Interviewer: The target is (S)-ureidoglycine aminohydrolase cupin domain-containing protein: MSQIGIEKGLSLQEAKRRGVFAWPTWECAASIFPWTYDADEECYLLEGRVEVTPEGGEPVSFGAGDYVRFPAGMSCTWRVIEPVRKHYVFR

The starting antibody Fv, numbered sequentially along each chain, is: VH: EVQLLESGGGLVQPGGSLRLSCAASGFTFSLAYMSWVRQAPGKGLEWVSAIYGHPGPIYYADSVKGRFTISRDNSKNTLYLQMNSLRAEDTAVYYCAKNNESINIMVFWGQGTLVTVSS VL: DIVMTQSPDSLAVSLGERATINCKSSQSLLLKLLDINLVAWYQQKPGQPPKLLIYWASTRASGVPDRFSGSGSGTDFTLTISSLQAEDVAVYYCQQNRGIPRTFGQGTKVEIK

Designer: All structures and binding outcomes here are computational predictions, not assay results.

Interviewer: Is heavy P57T + light I100Y favourable or unfavourable for binding?

Designer: Favourable, by prediction, so this design becomes the parent for further changes. Heavy Pro57 only grazes target Trp26, whereas threonine, which can donate hydrogen bonds, rests against it and bonds to it. Light Tyr100 lies against target Glu27, as isoleucine does, and heavy Tyr33 gains hydrogen bonds to target Thr25 and Tyr88. Either change could be responsible.

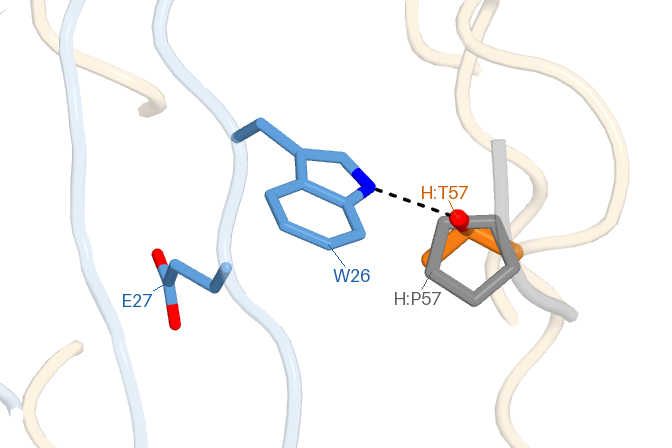
Heavy P57T, with the old side chain gray, the new one orange, and target Trp26 and Glu27 blue. Dashes in these pictures mark polar contacts in a single prediction; the description keeps to bonds found in a majority of the models.

Interviewer: Does light L31Y + N97R + R102K bind more tightly or more loosely than the parent?

Designer: Far more loosely, the prediction says, so the parent stays. In the parent, all three positions lie near target Arg85, and light Arg102 forms a salt bridge with target Glu27. Added bulk and positive charge may be unwelcome there, but this design cannot be placed reliably, so no new contacts explain the loss.

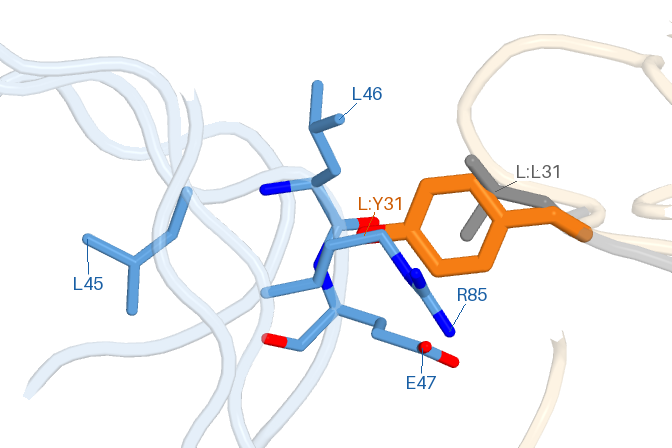
Light L31Y laid onto the parent's pose, with target Leu45, Leu46, Glu47 and Arg85.

Interviewer: Is heavy P55M + N100D + N104D deleterious to binding?

Designer: No, it is predicted to be advantageous, and becomes the parent. Heavy Pro55 touches only target Trp35, while the long, flexible methionine also reaches Trp26, Phe33 and Trp78. Heavy Asp104 trades a hydrogen bond to target Glu27 for one to Thr25 and a salt bridge with Arg85, despite Glu27's like charge nearby. Heavy position 100 makes no lasting contact either way, and heavy Tyr33 loses its bonds. No single change can be credited.

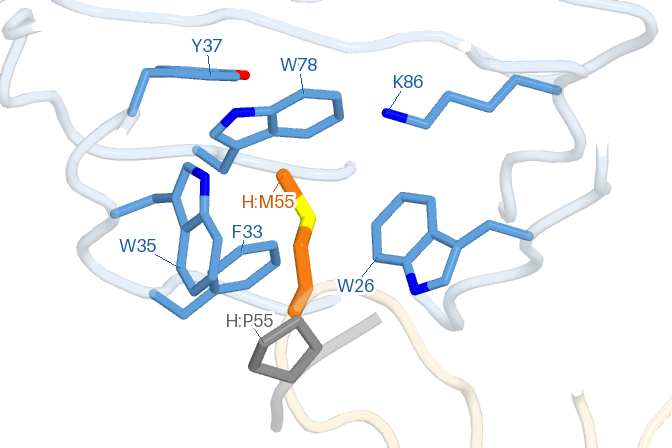
Heavy P55M with target Trp26, Phe33, Trp35 and Trp78.

Interviewer: Does light L33N + L34Y improve binding over the parent?

Designer: No, predicted binding declines sharply, and both are dropped. Light Leu33 nestles against target Leu12, Tyr44, Leu46 and Gly65, but polar asparagine merely brushes Leu12. Light Tyr34 keeps leucine's contacts and adds a hydrogen bond to target Tyr44. Lost hydrophobic packing at light 33 seems the likelier cause.

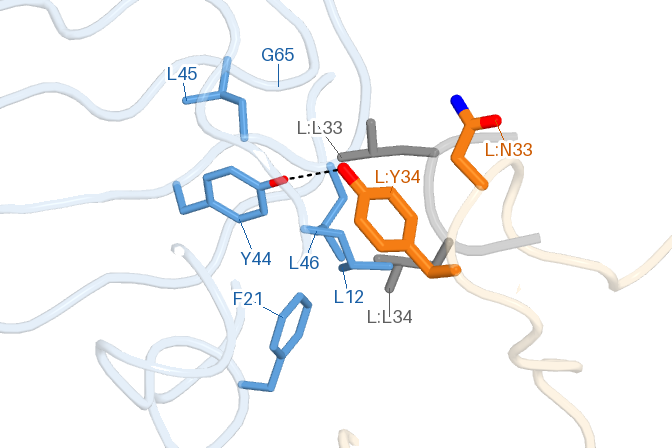
Light L33N + L34Y with target Leu12, Phe21, Tyr44 and Leu46.

Interviewer: Where does light L31M + R98K + R102V stand relative to the parent?

Designer: Far behind in computed binding, so it is set aside. Light Lys98 preserves arginine's salt bridge with target Glu47. However, light Met31 loses leucine's contact with target Arg85, and light Val102 gives up the salt bridge with target Glu27. That missing charge pair is a plausible cause, though not an isolated one.

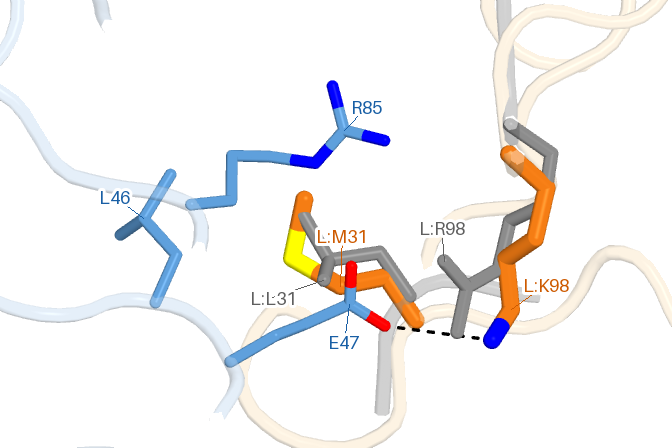
Light L31M + R98K with target Leu46, Glu47 and Arg85.

Interviewer: Could heavy M55R + light G99A boost binding?

Designer: No, predicted binding stays level, and the parent remains. Heavy Arg55 touches the same four aromatic residues as methionine, presumably using its long aliphatic stem. It gains a hydrogen bond to target Tyr37 but approaches positive Lys86, and heavy His54 loses its bond to target Glu41, so the effects may cancel. Light Ala99 loses only glancing contacts.

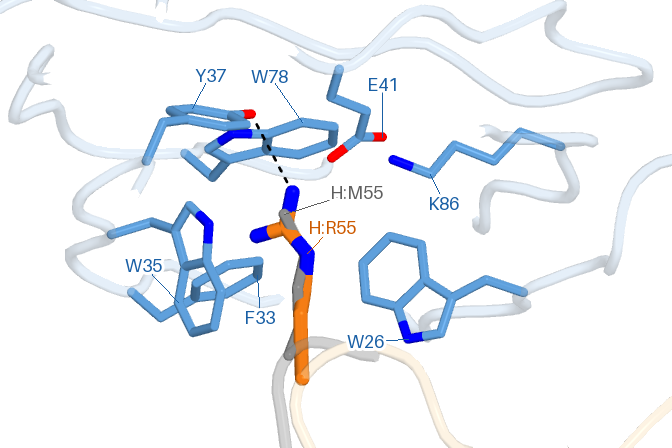
Heavy M55R with target Trp26, Phe33, Trp35, Tyr37, Trp78 and Lys86.

Interviewer: Is heavy Y33L + H54Y favourable or unfavourable?

Designer: Favourable in the prediction, and both carry forward. Heavy Tyr54 keeps histidine's contacts with target Trp26, Tyr88 and Phe90 and its hydrogen bonds to Glu41 and Lys86. It loses a backbone bond to Trp26, but now also presses against Glu41 and Lys86. The larger ring may fill this site better, although heavy 33, without steady contact before or after, could contribute indirectly.

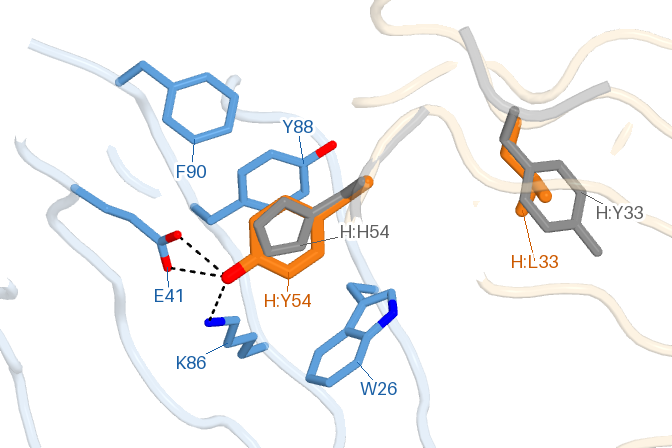
Heavy Y33L + H54Y with target Trp26, Glu41, Lys86, Tyr88 and Phe90.

Interviewer: Does heavy Y54H + M55P + T57P bind more tightly or more loosely?

Designer: Much more loosely, as modelled, so the parent stands. These changes restore the starting heavy CDR-H2 loop. Its His54 here lacks the bonds to target Glu41 and Lys86, its Pro55 retains only target Trp35, and its Pro57 loses the hydrogen bond to target Trp26. Together, the three positions appear to matter greatly.

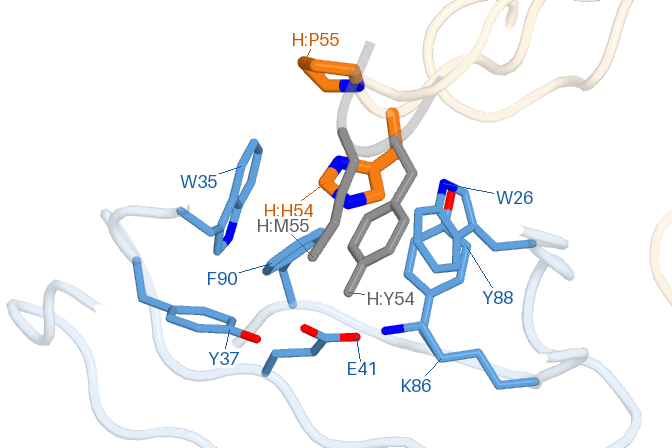
Heavy Y54H + M55P with target Trp26, Trp35, Glu41 and Lys86.

Interviewer: Is heavy M55V + heavy E101I + light Y100R deleterious?

Designer: Yes, it is predicted to be strongly deleterious, and is discarded. The shorter heavy Val55 no longer reaches target Trp78. Heavy Ile101 stays against target Pro24 and adds a backbone bond to Thr25, while heavy Asp104 loses hold of that threonine. Light Arg100 gains a salt bridge with target Glu27, evidently not enough to compensate. An underfilled aromatic cluster is one possible explanation.

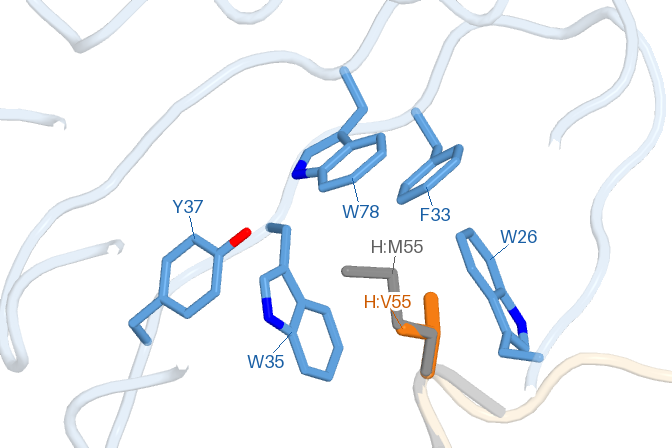
Heavy M55V with target Trp26, Phe33, Trp35 and Trp78.

Interviewer: Does heavy Y59F + E101T improve binding?

Designer: No, computed binding is on a par, and neither is kept. Lacking a hydroxyl, heavy Phe59 exchanges hydrogen bonds to the target backbone at Glu27 and Ala29 for packing against Glu27 and Cys28. Heavy Thr101 behaves like the isoleucine, with the same shifts around target Thr25. Their tolerance here suggests that heavy Val55 or light Arg100 explains the previous loss.

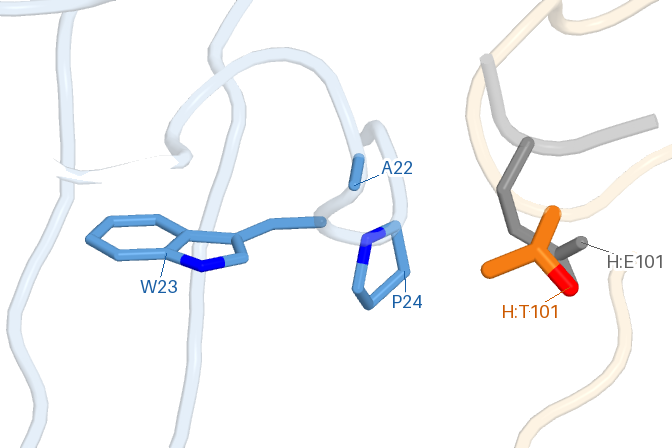
Heavy E101T with target Ala22, Trp23 and Pro24.

Interviewer: Where does heavy D104Y + light L31I stand?

Designer: Level with the parent in predicted binding, so it is not adopted. Heavy Tyr104 gives up the salt bridge with target Arg85, but removes a like charge near Glu27, touches Leu46 and hydrogen-bonds to His87. Light Ile31 keeps target Glu47 while losing Leu46 and Arg85. Gains and losses may balance.

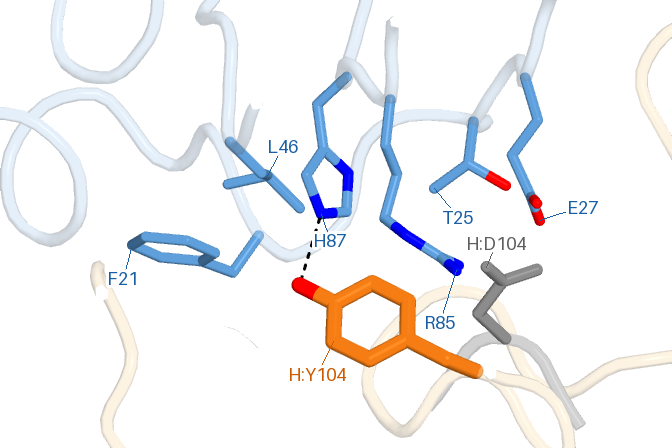
Heavy D104Y with target Thr25, Glu27, Leu46, Arg85 and His87.

Interviewer: Could heavy Y59V + light L34T + light L38K boost binding?

Designer: No, binding is expected to stay level, and the parent is unchanged. Heavy Val59 loses tyrosine's bonds to the target backbone. Light Thr34 only skims target Leu12, Phe21 and Leu46, which leucine covers, and light Lys38 puts positive charge near target Arg85. The contacts do not explain why this costs so little.

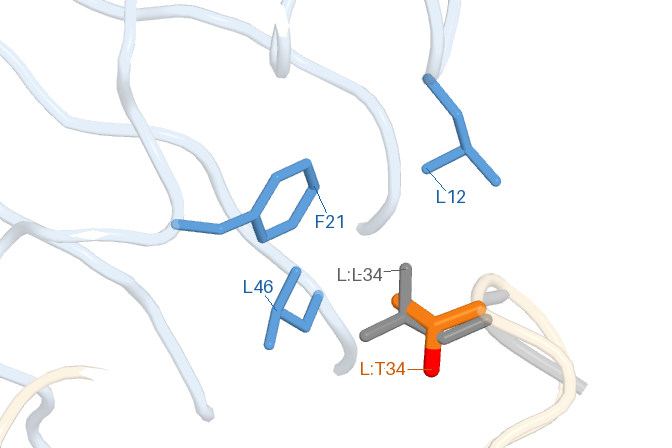
Light L34T with target Leu12, Phe21 and Leu46.

Interviewer: Is heavy L31N + light L34K favourable or unfavourable?

Designer: Neither; it looks neutral in the prediction and is not retained. Heavy 31 only grazes target Pro24 and Tyr88 with either residue. Light Lys34 loses target Leu12 but still lies against Phe21 and Leu46, probably through its methylene chain. Light 34 again seems not to require leucine.

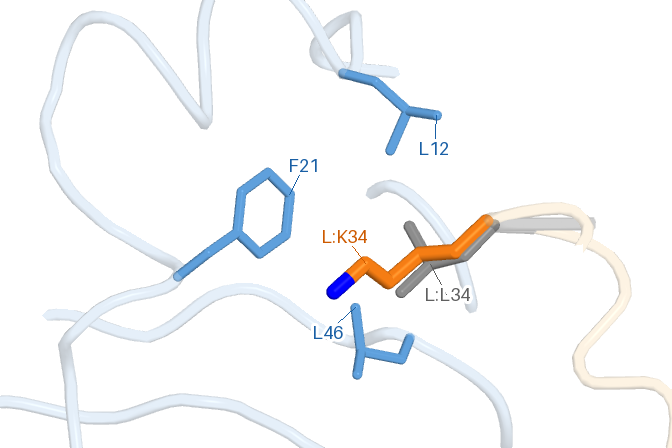
Light L34K with target Leu12, Phe21 and Leu46.

Interviewer: Does heavy Y52Q + light L34Y + light R98E bind more tightly or more loosely?

Designer: Far more loosely, by prediction, so the parent holds. There, heavy Tyr52 rests against target Thr25 and Trp26, and light Arg98 pairs with target Glu47. Glutamine removes the ring, glutamate could repel Glu47, and light Tyr34 adds bulk where leucine fits. With no trustworthy binding geometry for this design, these reasons remain conjecture.

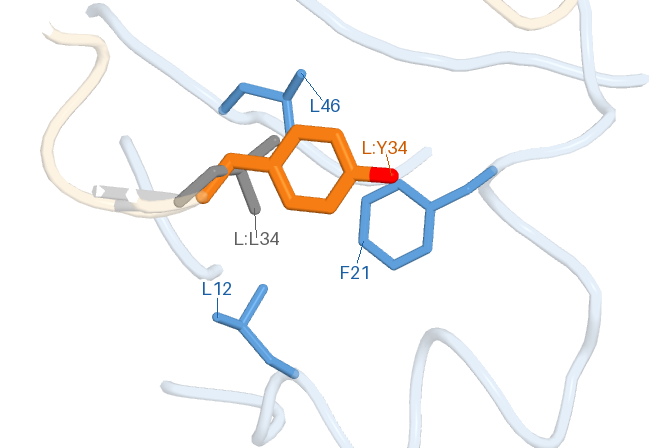
Light L34Y with target Leu12, Phe21 and Leu46.

Interviewer: Is light L33F + G99E deleterious?

Designer: No, it is predicted to be neutral, and the parent stays. Light Phe33 keeps all of leucine's contacts and adds target Ala64, consistent with a hydrophobic preference here. Light Glu99, like glycine, scarcely meets target Glu27 and Arg85. A few contacts slip elsewhere, including light Leu31 against target Leu46, perhaps offsetting any gain.

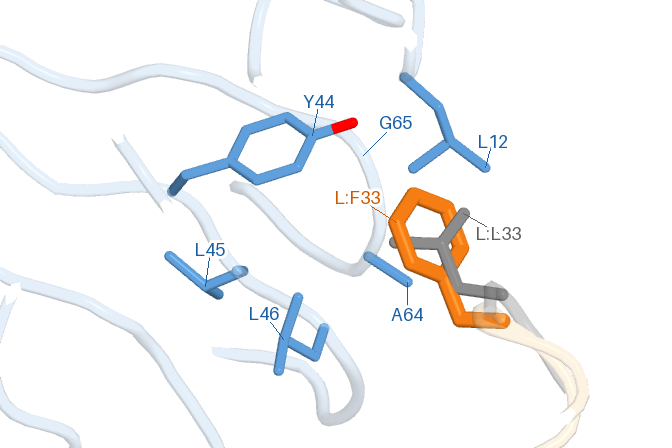
Light L33F with target Leu12, Tyr44, Leu46, Ala64 and Gly65.

Interviewer: Which design is best overall?

Designer: The one carrying heavy Y33L + H54Y + P55M + P57T + N100D + N104D and light I100Y, predicted to bind far better than the start: VH: EVQLLESGGGLVQPGGSLRLSCAASGFTFSLALMSWVRQAPGKGLEWVSAIYGYMGTIYYADSVKGRFTISRDNSKNTLYLQMNSLRAEDTAVYYCAKNDESIDIMVFWGQGTLVTVSS VL: DIVMTQSPDSLAVSLGERATINCKSSQSLLLKLLDINLVAWYQQKPGQPPKLLIYWASTRASGVPDRFSGSGSGTDFTLTISSLQAEDVAVYYCQQNRGYPRTFGQGTKVEIK

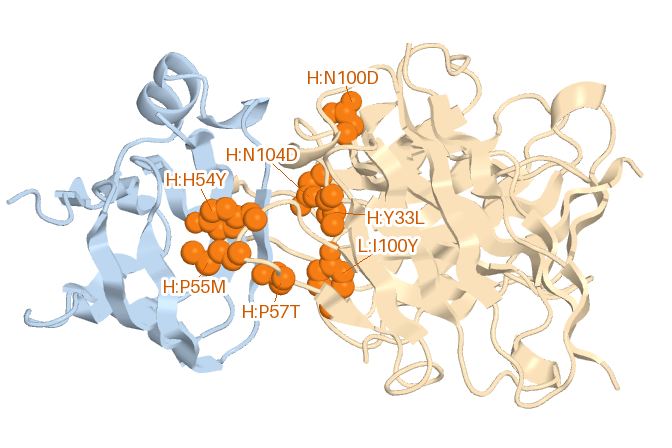
The whole final complex, target pale blue and binder pale orange, with side chains that differ from the start as orange spheres.

Interviewer: What does this target want from a binder?

Designer: The predictions favour a heavy CDR-H2 that fills the aromatic surface around target Trp26. That means tyrosine at heavy 54, bonding to target Glu41 and Lys86; a long side chain at heavy 55, reaching target Trp78; and threonine at heavy 57, bonding to target Trp26. On the light chain, they favour leucine or phenylalanine at 33, and keeping Arg98 and Arg102 opposite target Glu47 and Glu27.

Heavy 59, 101 and 104 look more forgiving, as does light 34, though tyrosine there appears only in designs that fare badly. Because the changes come in groups, each preference is an inference. On that basis, the predictions favour avoiding short side chains at heavy 55, a small polar residue at light 33, and removal or reversal of the positive charges at light 98 and 102.